Mutating a nanobody against protein adenylyltransferase

The target, protein adenylyltransferase: MATEDISTRLAQLKPKLEQEYPISELGIFGSYARGEQQPDSDLDILVAFDKPVTLFDLVRLENELTEELGIEVDLVTKDSLKPRVESRVRDDLVML

The starting nanobody, numbered sequentially rather than by an antibody scheme: QVQLVESGGGLVQAGGSLRLSCAASGSLFDPWYIGWYRQAPGKQRELVAAIINDVEIVYADSVKGRFTLSRDNAKNTVYLQMNSLKPEDTAVYYCNVKLDRRYWGQGTQVTVSS

Backbone model:
Amino acid sequence: MATEDISTRLAQLKPKLEQEYPISELGIFGSYARGEQQPDSDLDILVAFDKPVTLFDLVRLENELTEELGIEVDLVTKDSLKPRVESRVRDDLVML
Amino acid sequence: QVQLVESGGGLVQAGGSLRLSCAASGSLFDPWYIGWYRQAPGKQRELVAAIINDVEIVYADSVKGRFTLSRDNAKNTVYLQMNSLKPEDTAVYYCNVKLDRRYWGQGTQVTVSS
């Protein structure tokens, strides 16, 4: 699936997800953002929330996105990245 | 690249114990997330236990007090000690780490008979 198609589908899903989760930011990074994805590549999604959520909420959201998109989603929060990895994510990031 | 190999699964009677291991191979193993997940037939994969940034350890309510996550950095190995096992713990168990990207092991079967 091309990055533009995924961005469109995520933008269409975003209003529904915002009803269930306090999402403040949503973006794509990694191989899908660079157009370098392989058939078994995860879709890397960066998310931020304006209220605290649990890790179990994150896994539930991740599972929902995987089901909706038909691609294994790796949902990552901004707060969980180590500093040395964070800059690489920012270089790739495509915000929705 | 990182490869993860789970081991320690098997058949055990209810009330028994198993210790799962997840051995990582590859250079520069410094994950910011390590998790154990499980998936029973016909169910979604669920988080069992995780360690975040080497500081926060979380457990699913269903395993709290029975399962213990630990790591041995010298061996690049993560353990899940599972005590007081119940039939509902039956599943394929997967380890998961996040470094530059997410890596999954291929899973190990745990079967708990009544």

All structures and binding effects here are computed, not measured, and may be mistaken.

1. Problem: In the binder's CDR1 loop, the backbone of Pro31 hydrogen-bonds to target Lys82. What does mutating Pro31 to Tyr do? Solution: Predicted affinity falls sharply, so the starting sequence remains the working design. The mutant cannot be placed reliably on the target, perhaps because the loop has no room for an aromatic ring here.

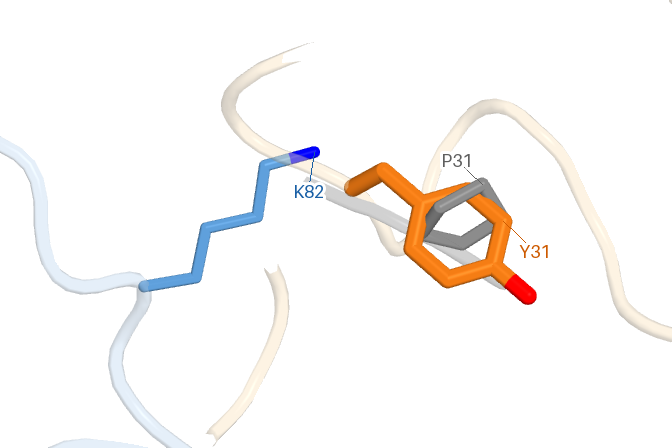
Pro31 to Tyr beside target Lys82, with the old side chain gray, the new one orange and the target blue. These views use one predicted model apiece and draw its polar contacts as dashes; the discussion ignores those that don't recur across predictions.

2. Problem: Starting from the same backbone bond to target Lys82, how does Pro31 to Gln fare? Solution: It ranks better and becomes the working design. Gln31 only grazes Lys82, but binder Asp30 now rests against that lysine, and binder Trp32 trades target Val76 and Lys82 for Leu58 and Thr77. Removing the rigid proline probably lets the loop resettle.

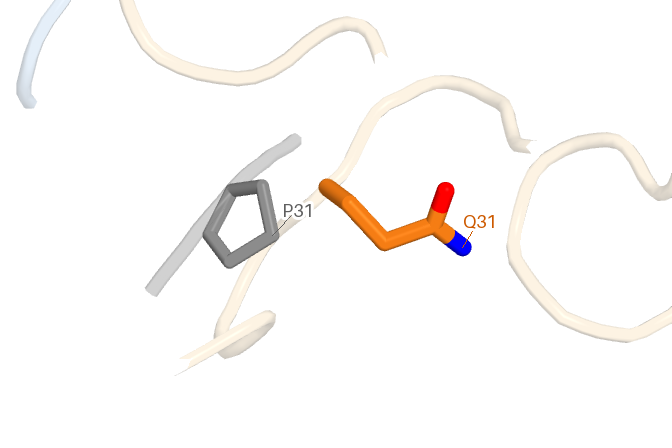
Pro31 to Gln, with no target residue near enough to draw.

3. Problem: Binder Gln31 grazes target Lys82, while Arg102 in CDR3 forms salt bridges with target Asp42, Glu62 and Glu72, bonds to the Val73 backbone and touches Asp74. What follows from Gln31 to Ile with Arg102 to His? Solution: Predicted affinity rises, and both mutations are kept. Ile31 still makes little contact, and His102 lies against target Glu62 and hydrogen-bonds to it. Elsewhere, binder Phe29 gains packing with target Arg84, and binder Asp100 shifts to target Val85 and Arg88, which may outweigh the lost salt bridges.

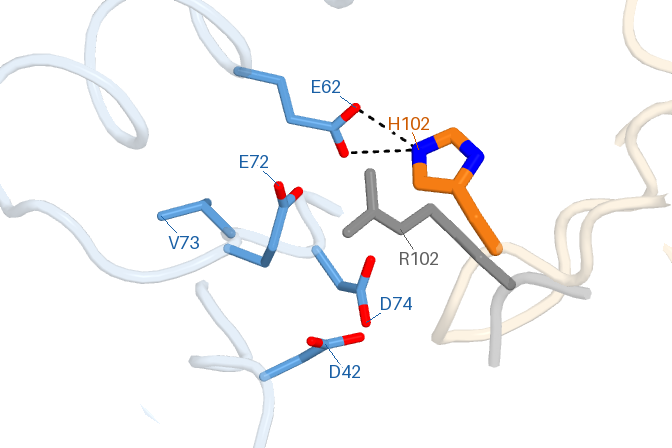
Arg102 to His among target Asp42, Glu62, Glu72, Val73 and Asp74.

4. Problem: Ile34 in CDR1 has no lasting target contact, and Val58 in CDR2 leans on target Phe56. What happens with Ile34 to Arg and Val58 to Ile? Solution: The mutant is far inferior by the score and is dropped. Arg34 finds no partner and Ile58 keeps Phe56, but other binder residues lose packing with target Leu55, Leu58 and Val59. Position 34 probably faces the nanobody's core, where a charge could distort the fold.

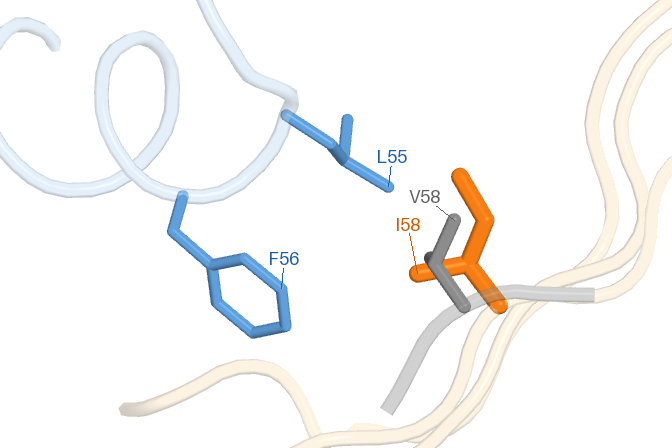
Val58 to Ile beside target Leu55 and Phe56.

5. Problem: In CDR2, Asn53 hydrogen-bonds to target Lys82, and Val55 has no steady partner. What comes of Asn53 to Asp with Val55 to Asp? Solution: The pair is predicted to be harmless but no improvement, so the working design stays. Asp53 forms a salt bridge with Lys82, while Asp55 remains free. An exposed salt bridge may be worth little more than the hydrogen bond it replaces.

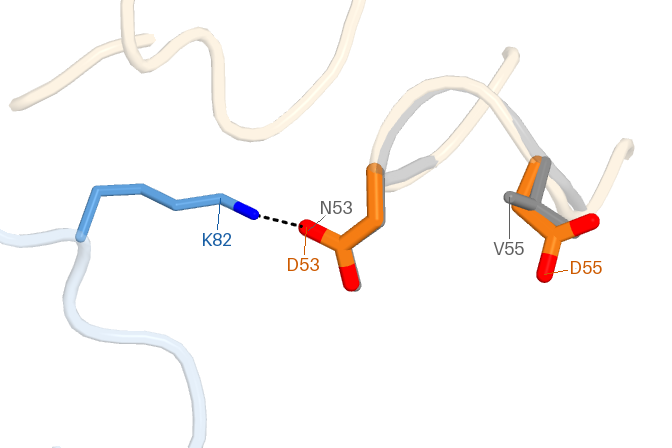
Asn53 to Asp and Val55 to Asp, with target Lys82.

6. Problem: In CDR1, Leu28 skims target Arg84 and Phe29 packs against it, while binder Tyr33 and Ile52 cover target Leu55. How do Leu28 to Phe, Phe29 to Leu, Tyr33 to Val and Ile52 to Val fare together? Solution: They rank far worse and are discarded. Val33 still reaches Leu55, but Val52 and Leu29 scarcely meet their partners, and Phe28 has none. Smaller side chains probably leave both patches underfilled.

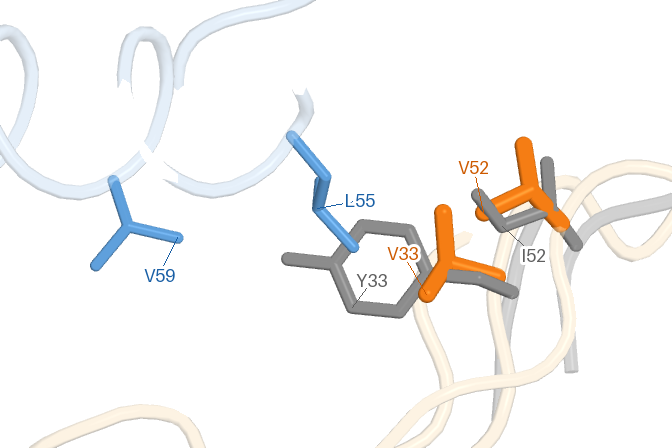
Tyr33 to Val and Ile52 to Val near target Leu55 and Val59.

7. Problem: Binder Asn53, Val58, Lys98 and His102 contact target Lys82, Phe56, the Leu75 backbone and Glu62, respectively. What results from Asn53 to Asp, Val58 to Glu, Lys98 to Arg and His102 to Arg? Solution: Predicted affinity falls steeply, and none is kept. Yet Asp53 pairs with target Lys82, Arg98 with Glu62, and Arg102 with its former acidic partners. One possible cost is that Glu58 presses a charge against the target's hydrophobic Leu55 and Phe56.

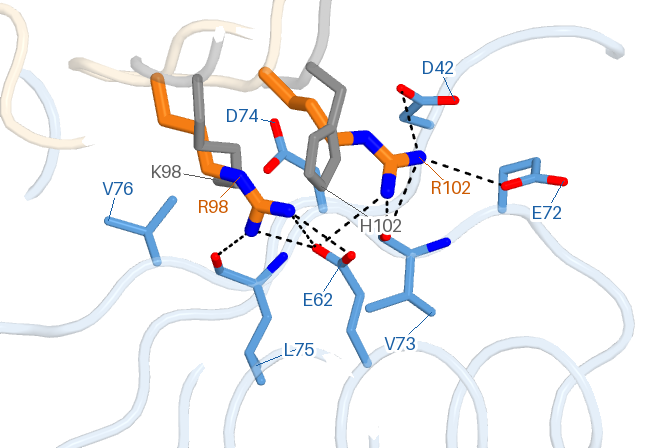
His102 to Arg and Lys98 to Arg, with target residues including Asp42, Glu62, Glu72 and Leu75.

8. Problem: Leu99 in CDR3 rests on target Arg84. Does Leu99 to Met change the ranking? Solution: Hardly at all, and the working design stands. Met99 just brushes target Val85, which binder Asp100 stops packing against. These small contacts seem to matter little.

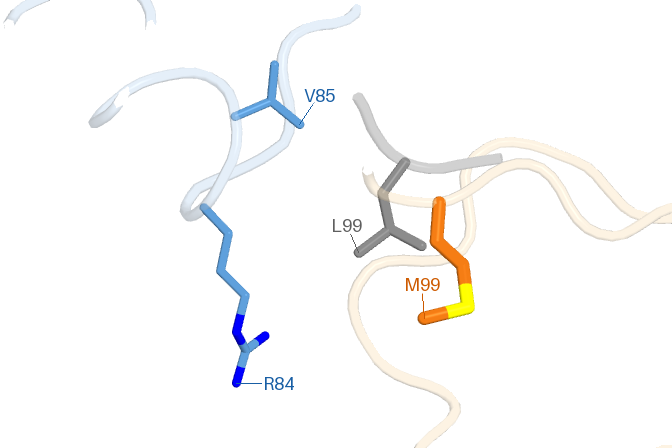
Leu99 to Met near target Arg84 and Val85.

9. Problem: Binder Ile52 touches target Leu55; in CDR3, Leu99 meets target Arg84, Asp100 meets Val85 and Arg88, and Arg101 meets Asp74. What do Ile52 to Leu, Leu99 to Arg, Asp100 to Glu and Arg101 to Ile do? Solution: The set is predicted to be very harmful and is dropped. Leu52 and Ile101 keep their partners, but Arg99 has none and Glu100 lacks the Arg88 salt bridge. Adding positive charge near the target's arginines while losing that bridge may explain the fall.

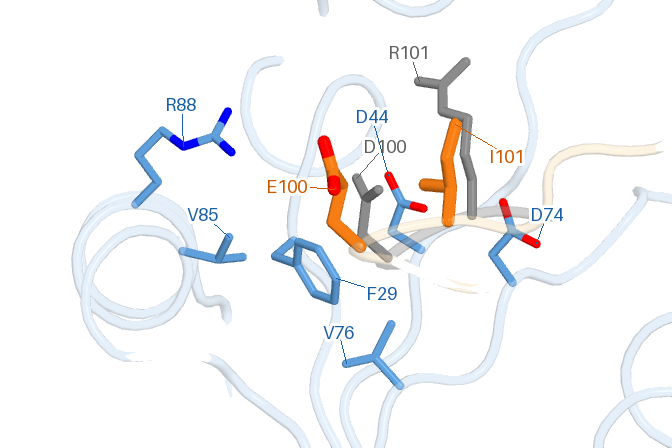
Asp100 to Glu and Arg101 to Ile, with target residues including Asp74, Val76, Val85 and Arg88.

10. Problem: Binder Ile31 makes only glancing contact with target Lys82. What is the effect of Ile31 to Ala? Solution: The mutant ranks worse, so Ile31 stays. Ala31 regains the backbone bond to Lys82, but binder Phe29 loses its packing with target Arg84, and binder Asn53 its bond to Lys82. Position 31 seems to act mainly by shaping the loop.

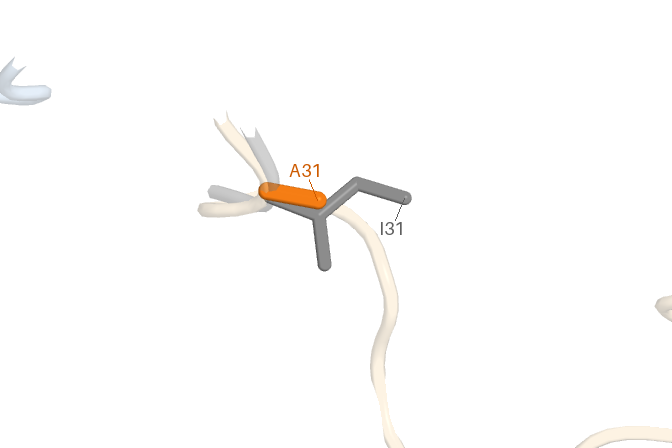
Ile31 to Ala, with no target residue within drawing range.

11. Problem: Binder Val58 sits against target Phe56. How does Val58 to Ile fare alone? Solution: Predicted affinity holds level, and Val58 is retained. Ile58 touches both Leu55 and Phe56 on the target, so either hydrophobic side chain appears to serve. This implicates Ile34 to Arg in mutant 4.

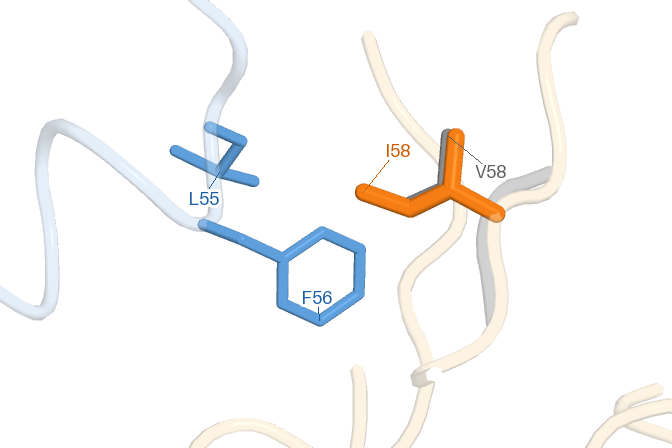
Val58 to Ile with target Leu55 and Phe56.

12. Problem: Binder Phe29, Asp30 and Asn53 gather around target Lys82 and Arg84, and binder Asp100 holds target Val85 and Arg88. What about Phe29 to Ile, Asp30 to Trp, Asn53 to Gly and Asp100 to His? Solution: Far inferior by the score, this mutant is set aside. No dependable binding pose emerges, so contacts cannot explain it, though removing acidic side chains beside a basic surface is plausibly costly.

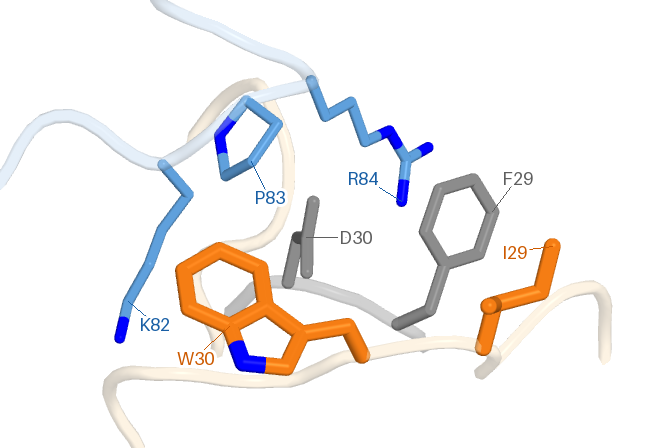
Asp30 to Trp and Phe29 to Ile, overlaid on the working design's pose near target Lys82, Pro83 and Arg84.

13. Problem: Binder Phe29 packs against target Arg84 and bonds to it through the backbone. What does Phe29 to Leu do by itself? Solution: Predicted affinity falls a long way, so Phe29 stays. The mutant's placement is uncertain, but a flat ring can stack on arginine as leucine cannot. This mutation could account for much of the loss in mutant 6.

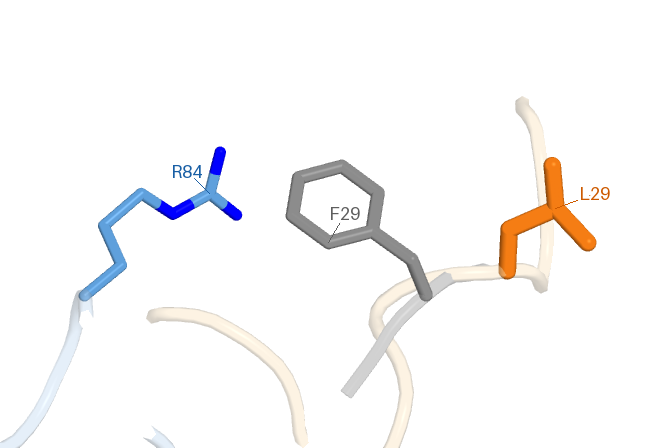
Phe29 to Leu beside target Arg84.

14. Problem: Binder Leu28 skims target Arg84 and Leu99 rests on it, while binder Asn53 and Lys98 bond to target Lys82 and Leu75. Where do Leu28 to Ile, Asn53 to Asp, Lys98 to Arg and Leu99 to Gln lead? Solution: The mutant ranks about level, leaving the working design unchanged. Ile28 and Gln99 make little or no contact, and Arg98 keeps the Leu75 bond. Asp53 gains a salt bridge to Lys82 as binder Asp100 loses its own to target Arg88, perhaps an even trade.

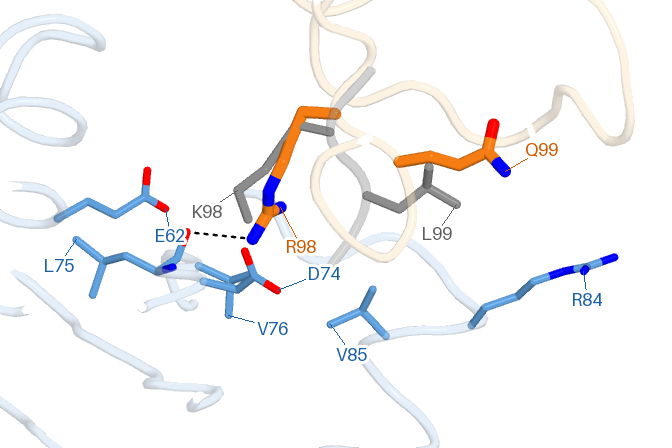
Lys98 to Arg and Leu99 to Gln, with target residues including Leu75, Arg84 and Val85.

15. Problem: Trp32 in CDR1 nestles against target Leu58, Val76 and Ser80, and Lys98 in CDR3 bonds to the target's Leu75 backbone. How do Trp32 to Leu and Lys98 to Asn compare? Solution: They are predicted to be harmful and are not kept. Leu32 reaches only target Ser80 and Lys82, and Asn98 has no stable contact. The shorter side chains probably fail to span the gap, though their effects cannot be separated.

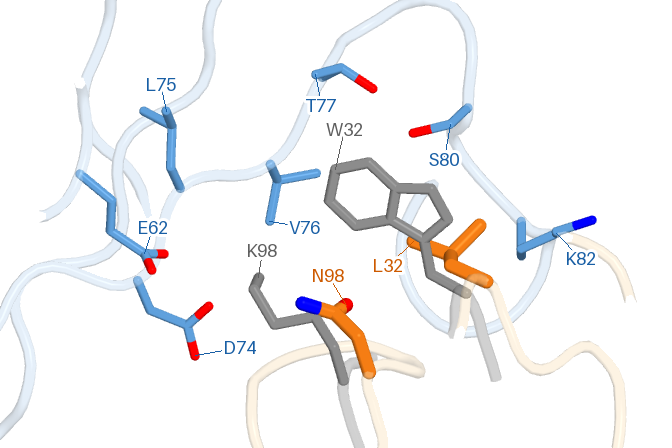
Trp32 to Leu and Lys98 to Asn, with target residues including Leu75, Val76, Ser80 and Lys82.

16. Problem: Binder Phe29, Lys98 and His102 engage target Arg84, Leu75 and Glu62, respectively, and binder Ile31 grazes Lys82. What follows from Phe29 to Ser, Ile31 to Val, Lys98 to His and His102 to Arg? Solution: The combination ranks much worse and is discarded. Val31 still grazes Lys82, His98 bonds to target Asp74, and Arg102 bridges to the acidic patch, but Ser29 lets go of Arg84. The added salt bridges apparently cannot offset the losses, which include the Phe29 ring.

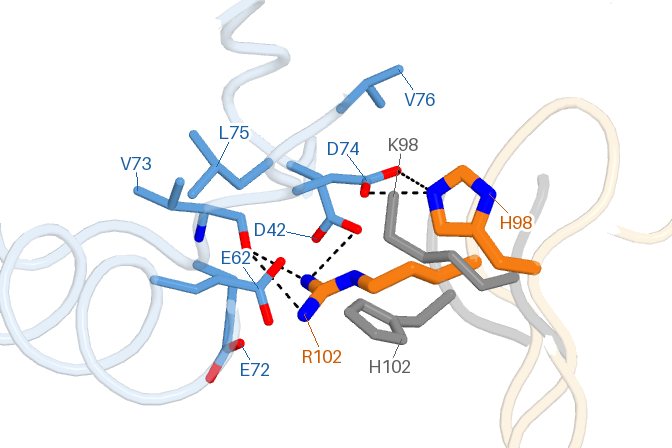
His102 to Arg and Lys98 to His, with target residues including Asp42, Glu62, Glu72 and Asp74.

17. Problem: Binder Asp30 touches target Lys82 and Arg84, Tyr59 in CDR2 brushes target Phe56, and binder Asp100 and Arg101 cover target Val85, Arg88 and Asp74. What do Asp30 to Val, Tyr59 to Lys, Asp100 to Met and Arg101 to Lys bring? Solution: Predicted affinity falls heavily, and the working design stands. There is no trustworthy pose to inspect. As in mutant 12, both aspartates are gone, suggesting that the target's basic stretch prefers negative partners.

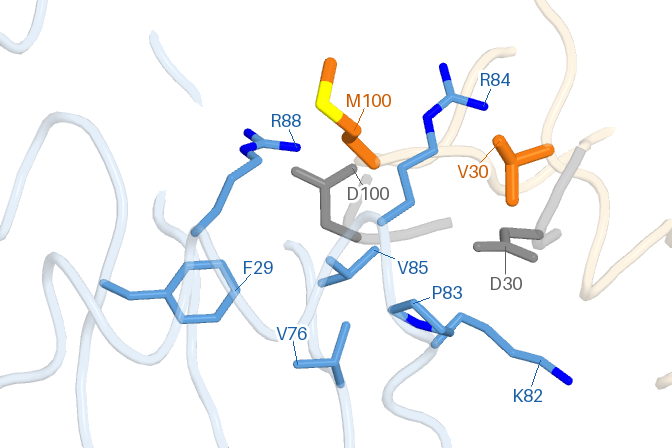
Asp100 to Met and Asp30 to Val, overlaid on the working design's pose near target Lys82, Arg84, Val85 and Arg88.

18. Problem: Binder Asn53 and Lys98 bond to target Lys82 and Leu75, binder Leu99 rests on target Arg84, and Val55 in CDR2 is free. What happens with Asn53 to Asp, Val55 to Asp, Lys98 to Phe and Leu99 to Met? Solution: The mutant is superior by the score, and all four mutations are kept. Phe98 lies across target Asp74 and Val76, Asp53 pairs with Lys82, Met99 brushes Val85, and Asp55 stays free. The other mutations are neutral in mutants 5 and 8, hinting that a ring suits this target strand, but Phe98 is never tested alone.

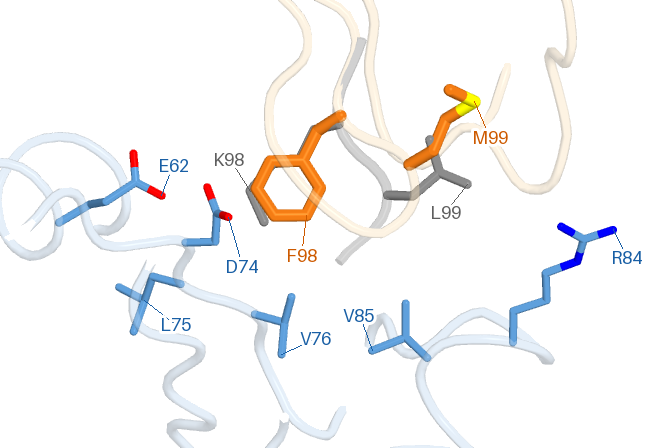
Lys98 to Phe and Leu99 to Met, with target residues including Asp74, Val76, Arg84 and Val85.

Mutant 18 is the best design overall and ranks far better than the start. It carries Pro31 to Ile, Asn53 to Asp, Val55 to Asp, Lys98 to Phe, Leu99 to Met and Arg102 to His.

Its sequence: QVQLVESGGGLVQAGGSLRLSCAASGSLFDIWYIGWYRQAPGKQRELVAAIIDDDEIVYADSVKGRFTLSRDNAKNTVYLQMNSLKPEDTAVYYCNVFMDRHYWGQGTQVTVSS

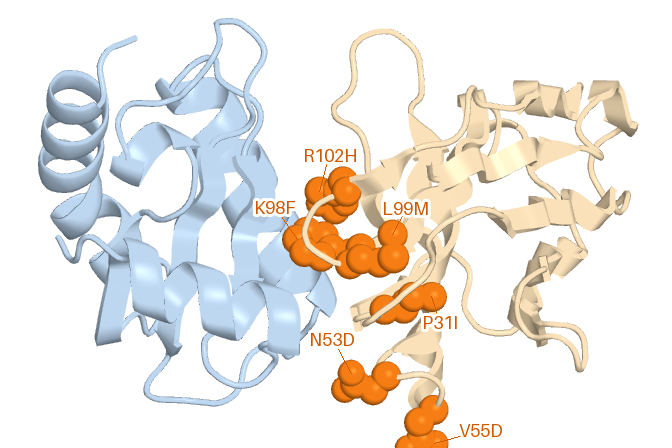
The final complex, with the target pale blue, the binder pale orange and side chains that differ from the start as orange spheres.

Along the target's basic stretch, the predictions favor an aromatic binder residue 29 against Arg84, with aspartates at binder positions 30 and 100 near Lys82 and Arg88. Position 53 accepts Asn or Asp. At position 31, Gln outranks Pro, Ile outranks Ala, and Tyr fares badly.

They also favor hydrophobic cover for target Leu55, Phe56 and Val59, supplied by binder Tyr33, Ile52 and Val58 and framework Tyr37, Leu47 and Ala60. The best design sets the rings of Trp32 and Phe98 around target Val76, His102 against target Glu62, and framework Arg45 against target Glu72.

The predictions disfavor losing the ring at binder position 29 and, judging from combined mutations, shrinking residues 32, 33 and 52 or placing a charge at 34 or 58. Extra salt bridges are no guarantee of higher predicted affinity.